The target is a DUF4180 domain-containing protein from Bdellovibrionales.

Target sequence: MATNIHEYNGKKIAEITGSGIIVGAVNDAMQIMMDQSYAGVRRVIFHKSNVVDDFFDLKTRLLGDLLQKAANYKIKIAFIGDFSTIDSKSLKAFITESNQGKQTFFTETVSAALTALTKP

Starting nanobody, numbered sequentially along the chain: QVQLQESGGGLVQAGGSLRLSCAASGRTSSRYIIGWFRQAPGKEREFVATINWSDGSTYYTDSVKGRFTISRDNAKNTVYLQMNSLKPDDTAVYYCAALLIPVRSVGNPDLYEYWGQGTQVTVSS

Computed backbone of the complex, before any changes:
């Protein structure tokens, strides 16, 4: 696991990179986000390929639980990956709404994630 | 998993009252929002009311404010919709639904993962 710190539009963003699953449970993501928050970084990027697929099945409640905790700690998240093949009607609707908000973003590229995470 | 079952529908005269129940089974502690929707013949499913399971906060569509009250009984894992001053325009199949992710647009039915089977409410003039 490696952490790339970006500076974009005057904000620091932590991109989490590596091979295989880095986030297998809510606590794995929370530990990373708390470590970054302690260092003054409250915007975190995860790659979809580093997150166990169960997060993107809303019925597991993993994503919902993670996002509620992130909101409680005022941490913004972006997930980078290919979300075009999602079959779930509810997840598709959430991704559309979430991308128009300010807290959680689903993008295909790091550049898009940096832009989304730093909008006023 | 959450399973939802509505009950309490029926035929009632305009000005009357009904209480709908939505019994939830399965894991209840991780639910975020329970909502009521309704669908009249030939119309799209529309938002009626929601209650946040954790803090009890509520939201209502404008056409039912002051007439309908959503409430919960955590011991019975049940959400209620008390419908007073019923009008013929309230005639519909009423559905309860569970939202498993934090959102702003609680009235968008596409966001809800679990749905009950529906209960018919018919308000005669």
């Amino acid at each position: 696991m490696a952490t790339n710190i970006h500076e974009y539009n005057g904000k620091k963003i932590a991109e989490i990179t590596g091979s295989g699953i880095i986030v297998g449970a809510v606590n794995d993501a929370m530990q990373i986000m708390m470590d970054q928050s302690y260092a003054g970084v409250r915007r975190v990027i995860f790659h979809k390929s580093n997150v166990v697929d169960d997060f993107f099945d809303l019925k597991t409640r993993l994503l919902g639980d993670l996002l509620q905790k992130a909101a409680n700690y005022k941490i913004k998240i972006a997930f980078i990956g290919d979300f075009s093949t999602i079959d779930s009607k509810s997840l598709k609707a959430f991704i559309t709404e979430s991308n128009q908000g300010k807290q959680t973003f689903f993008t295909e590229t790091v550049s898009a994630a940096l832009t989304a995470l730093t909008k006023p | 998993q959450v399973q939802l079952q509505e009950s309490g529908g029926g035929l009632v005269q305009a000005g009357g009252s009904l209480r709908l129940s939505c019994a939830a089974s399965g894991r209840t502690s991780s639910r975020y929002i329970i909502g009521w929707f309704r669908q009249a013949p030939g119309k799209e499913r529309e938002f009626v009311a929601t209650i946040n399971w954790s803090d009890g906060s509520t939201y209502y569509t404008d056409s039912v404010k002051g007439r309908f009250t959503i409430s919960r009984d955590n011991a019975k894992n049940t959400v209620y919709l008390q419908m007073n001053s019923l009008k013929p325009d309230d005639t519909a199949v009423y559905y309860c639904a569970a939202l498993l992710i934090p959102v702003r647009s609680v009235g968008n039915p596409d966001l809800y993962e679990y749905w009950g089977q529906g209960t018919q409410v018919t308000v005669s003039s």

All structures and binding changes described here are computed predictions, not laboratory measurements.

## Candidate 1: V103I

Binder residue V103, in the CDR3 loop, rests against target F94. V103I is predicted to impair binding severely, so the starting nanobody remains the working design. The variant cannot be placed reliably on the target, leaving no contacts to explain the cost of a slightly larger side chain.

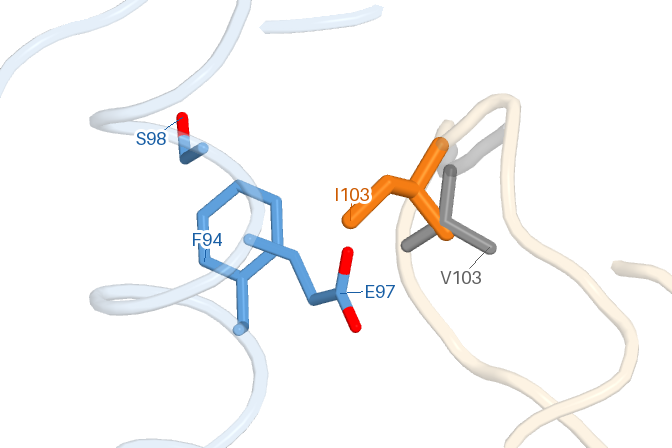
V103I beside target F94, E97 and S98, with the old side chain in gray, the new one in orange and target residues in blue. The close-ups each come from a single predicted structure, whose polar contacts are dashed; the text goes by what most predictions agree on, which may be fewer bonds.

## Candidate 2: S30R+S105A

Binder S30, in CDR1, has no stable contact with the target, while S105, in CDR3, hydrogen-bonds to target E97 through its backbone and side chain. The predicted consequence of S30R+S105A is that binding worsens, and the pair is dropped. R30 finds no steady partner, and A105 only grazes E97, although binder L111 now reaches that residue. The lost hydrogen bonds are a plausible cause, but the two mutations are not tested separately.

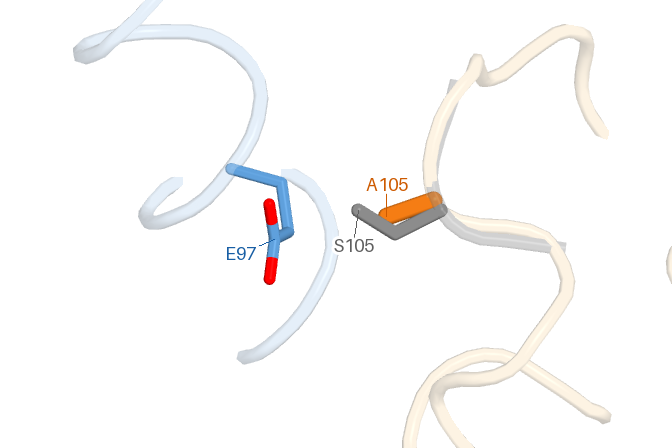
S105A with target E97.

## Candidate 3: D110W+Y114F

In CDR3, binder D110 forms a salt bridge with target K89, and Y114 lies against target K59. Where D110W+Y114F is made, predicted affinity falls sharply, and the working design is unchanged. No dependable bound arrangement emerges. Trading a charge pair for a bulky ring may be responsible, though removing the tyrosine hydroxyl could also contribute.

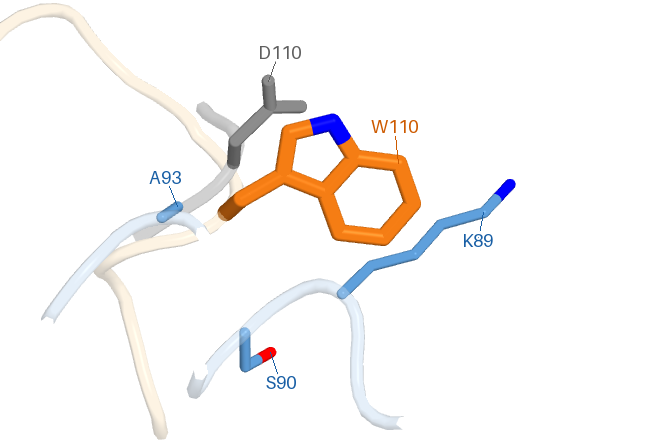
D110W near target K89, S90 and A93.

## Candidate 4: R31I

Binder R31, in CDR1, makes no consistent contact with the target. Set against the working design, the R31I variant shows superior predicted binding and takes its place.

The backbones of binder I31 and S29 now hydrogen-bond to target R61, and binder S30 bonds to the backbone of target K59. In CDR3, L100 meets target L58, while I101 loses target G64 and L67, and P102 also loses L67. Because I31 interacts through its backbone, the benefit is probably indirect: removing a positive charge may let CDR1 settle beside the positive K59 and R61.

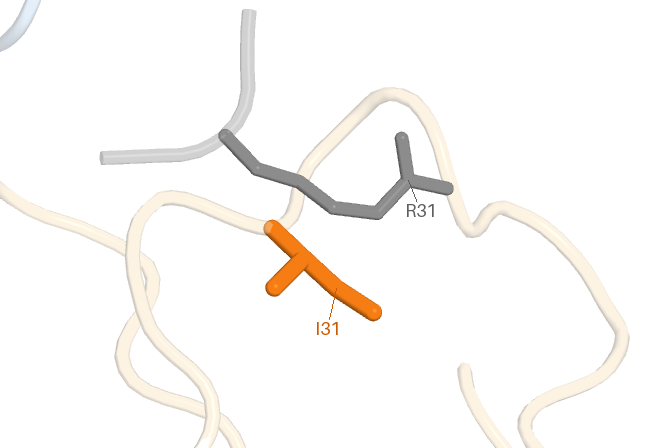
R31I, with no target residue close enough to be drawn.

## Candidate 5: S30N+V106P

Binder S30 hydrogen-bonds to the backbone of target K59, whereas V106, in CDR3, has no steady partner on the target. S30N+V106P is predicted to be favorable for binding, and both mutations are carried forward.

N30 keeps the bond to K59, and P106 still lacks a stable contact. Binder Y32 gains a hydrogen bond to target R61 but leaves Q68, and binder N108 meets target E97 as S105 loses a hydrogen bond there. Binder E113 gains a salt bridge with target K59 and gives up a bond to S88. Proline may stiffen CDR3 in a useful shape, but neither mutation can be credited alone.

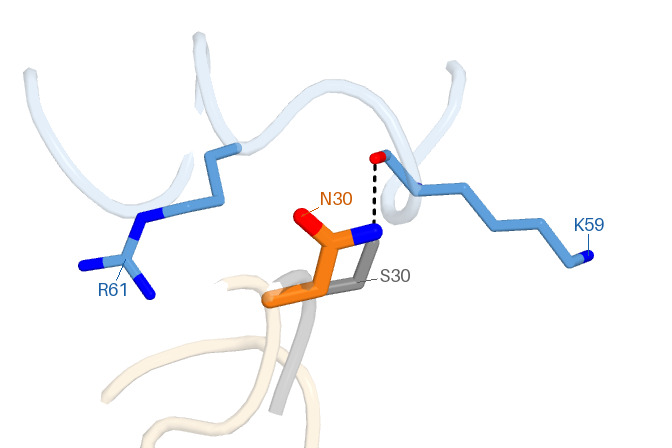
S30N beside target K59 and R61.

## Candidate 6: Y32N

Binder Y32, in CDR1, lies against target R61 and G64 and hydrogen-bonds to R61 and to the side chain and backbone of D65. Introduced into the binder, Y32N gives a predicted affinity that is badly compromised, and it is discarded. N32 only brushes target R61 and Q68, and binder N108 loses its packing against target E97. Asparagine is polar but probably too short to replace either the ring's surface or the hydroxyl's reach.

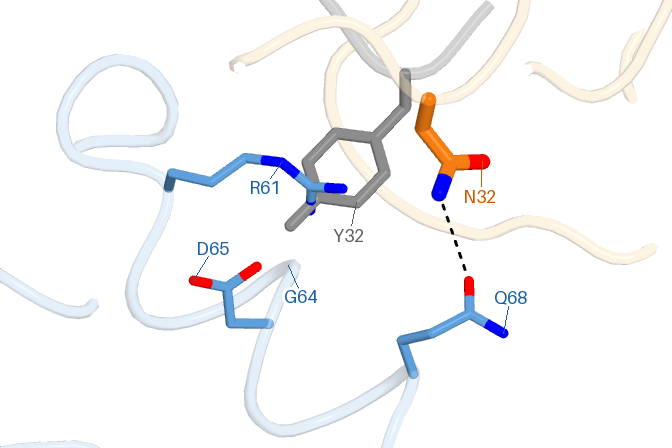
Y32N with target R61, G64, D65 and Q68.

## Candidate 7: N30L

Binder N30 holds a hydrogen bond to the backbone of target K59. N30L is predicted to improve binding and enters the working design. L30 nestles against target K59 and R61, binder R27 now bonds to the K59 backbone, and binder E113 adds packing against K59. Lysine and arginine carry their charges on long hydrocarbon stems, which leucine likely exploits while R27 satisfies the backbone.

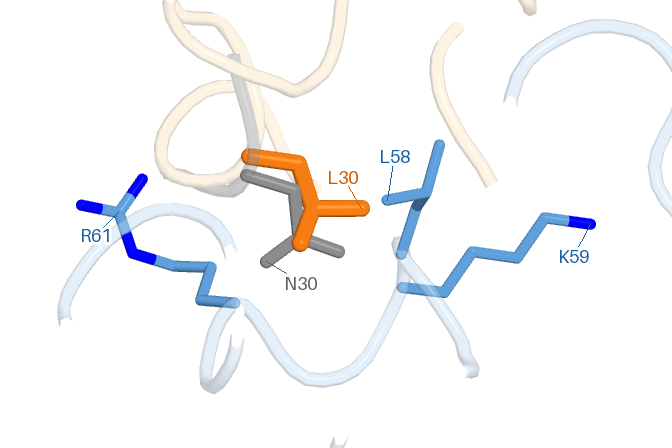
N30L beside target L58, K59 and R61.

## Candidate 8: E113P

Binder E113, in CDR3, lies along target K59, forms a salt bridge with it and hydrogen-bonds to target S90. With E113P, the computed result is that binding worsens greatly, so glutamate stays. P113 touches only S90, and binder L111 loses target E97. The missing charge pair and hydrogen bond probably account for the loss, and proline may also strain the loop.

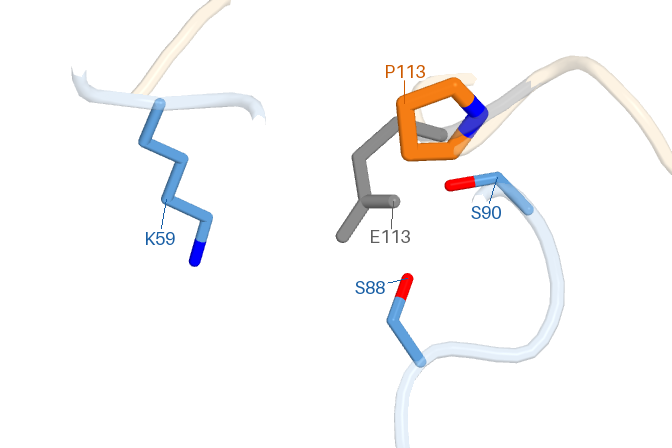
E113P near target K59, S88 and S90.

## Candidate 9: V103I

Binder V103 still contacts target F94, now in a design carrying L30, I31 and P106. Where V103I is made in this setting, predicted affinity is roughly preserved, and the working design keeps valine. I103 makes the same contact with F94. The contrast with candidate 1 suggests that a mutation's effect depends on the rest of the interface, perhaps because a better anchored binder can absorb a small change in shape.

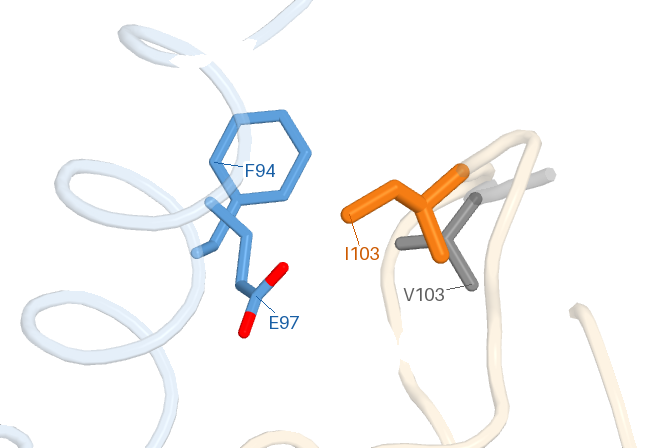
V103I beside target F94 and E97.

## Candidate 10: L30F

Binder L30 sits against both K59 and R61 of the target. Compared with the working design, the L30F variant is far inferior in predicted binding and is set aside. F30 retains only R61. Binder R27 loses its bond to the K59 backbone and binder N108 its packing against target E97, although binder I101 and P102 regain target L67. The rigid ring probably fits poorly here and shifts both loops.

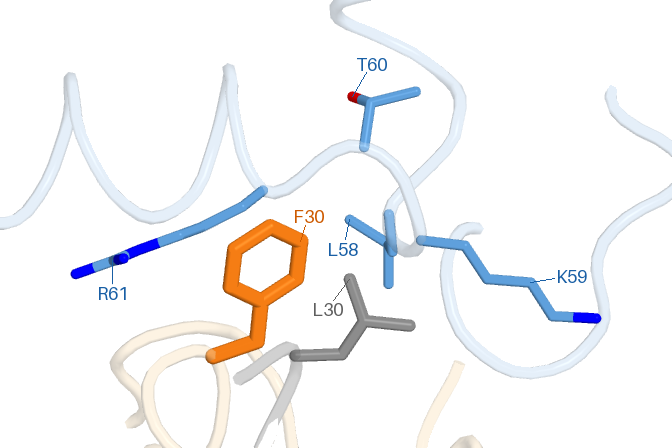
L30F with target L58, K59, T60 and R61.

## Candidate 11: L30A

L30A shortens the same binder leucine, which spans target K59 and R61, to a methyl group. The mutation is predicted to be unfavorable for binding, and leucine is retained. A30 scarcely reaches either residue. Binder E113 loses its packing and salt bridge with K59, and binder I101 leaves target G64, while hydrogen bonds form from the I31 backbone to target R61 and from E113 to target S88. Alanine appears too small to support this patch.

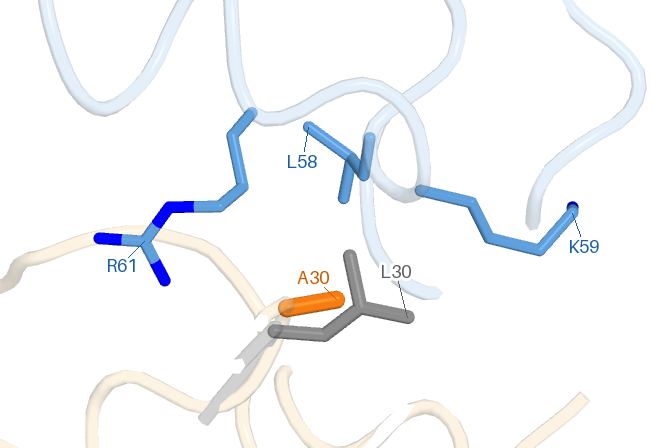
L30A near target L58, K59 and R61.

## Candidate 12: L111I+Y114S

In CDR3, binder L111 covers A93, F94 and E97 on a target helix, while Y114 only skims target K59. Together, L111I+Y114S give a reduced predicted affinity, and neither is kept. I111 holds A93 and F94 but not E97, and S114 has no stable contact. Binder I101, N108 and E113 also lose packing against target G64, E97 and K59, respectively. Either isoleucine's different branching or the missing tyrosine ring could loosen CDR3.

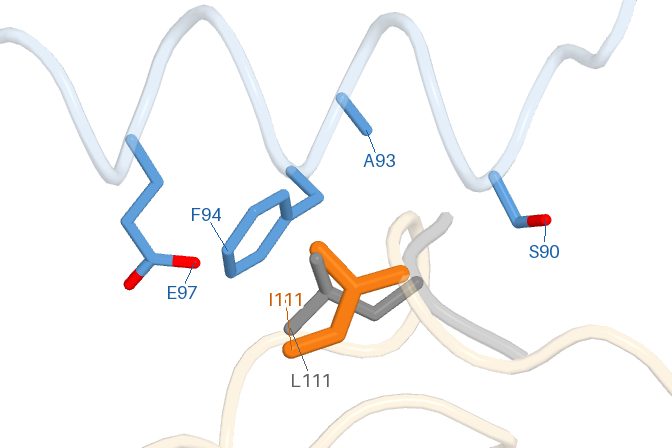
L111I beside target S90, A93, F94 and E97.

## Candidate 13: S105R+E113Q

Binder S105 now makes only slight contact with target E97, while E113 pairs with target K59 and hydrogen-bonds to S90. S105R+E113Q is expected to impair binding greatly, and the working design stands. R105 remains marginal at E97, Q113 merely grazes target L58, K59 and S90, and binder R27 loses its bond to the K59 backbone. Glutamine has nearly glutamate's shape without its charge, which points to the salt bridge, though an effect of R105 cannot be excluded.

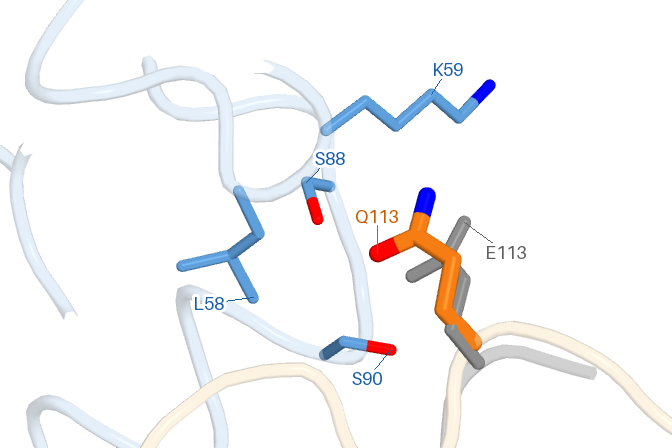
E113Q with target L58, K59, S88 and S90.

## Candidate 14: Y32P

Binder Y32 rests on target R61 and G64 and hydrogen-bonds to D65. The modelled consequence of Y32P is much weaker binding, so tyrosine remains. P32 contacts only R61, and CDR1 loosens: R27 and L30 lose their interactions with target K59, and S29 its bond to R61. In CDR3, L100 and Y114 gain contact with K59, and I101 with target L67. As with asparagine, a small residue apparently cannot reach G64 and D65, and proline may additionally distort the backbone.

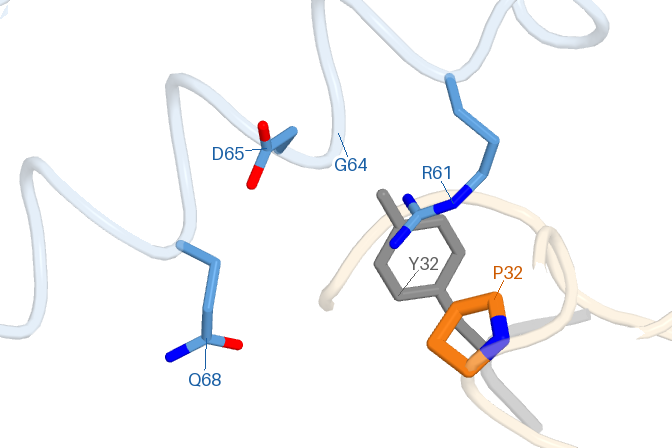
Y32P near target R61, G64, D65 and Q68.

## Candidate 15: E113L

E113L places a nonpolar side chain where the binder's glutamate engages target K59 and S90. With this mutation, predicted affinity drops steeply, and it is not adopted. L113 still lies against K59 but offers no salt bridge or hydrogen bond. Binder R27 and L30 lose their hold on K59, and binder Y32 leaves target G64. Together with the proline and glutamine variants, this suggests that position 113 needs its negative charge.

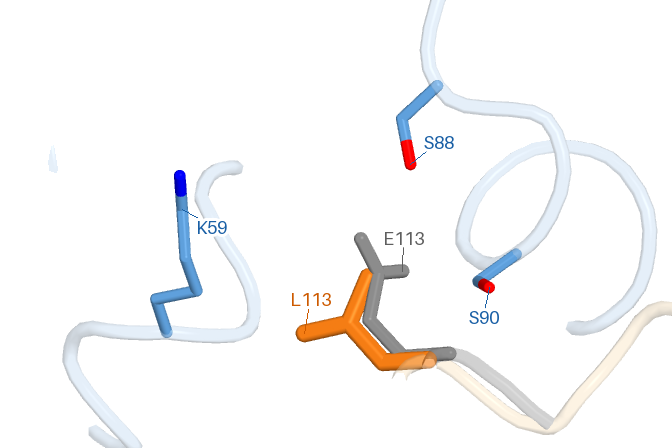
E113L beside target K59, S88 and S90.

## Final design and target preferences

The best design is candidate 7, which carries S30L+R31I+V106P relative to the start. Its predicted binding is far better than the starting nanobody's, and its interface is modelled with confidence.

Final sequence: QVQLQESGGGLVQAGGSLRLSCAASGRTSLIYIIGWFRQAPGKEREFVATINWSDGSTYYTDSVKGRFTISRDNAKNTVYLQMNSLKPDDTAVYYCAALLIPVRSPGNPDLYEYWGQGTQVTVSS

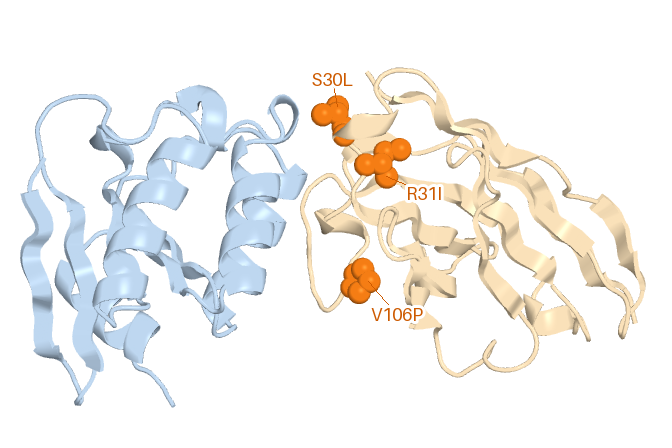
The final complex, with the target in pale blue, the binder in pale orange and the side chains that differ from the start as orange spheres.

The predictions favor a binder that meets target K59 and R61 with both opposite charge and nonpolar surface. Glutamate at binder position 113 pairs with K59 and bonds to target S90, while leucine at 30 fits against K59 and R61 better than asparagine, alanine or phenylalanine. Isoleucine is preferred to arginine at 31, and tyrosine at 32 spans target R61, G64 and D65. Binder R27 and S29 add hydrogen bonds to this patch.

CDR3 also supplies nonpolar side chains for the target's helices: I101 for L58, L63, G64 and F94, P102 for G64 and Q68, V103 for F94, and L111 for A93, F94 and E97. Isoleucine is tolerated at 103 only in the improved design. Binder N108 bonds to target E97 and binder D110 pairs with target K89, although their individual contributions, like that of P106, are not isolated. Above all, the predictions disfavor removing the charge at 113, shrinking the tyrosine at 32 and placing a bulky ring at 30.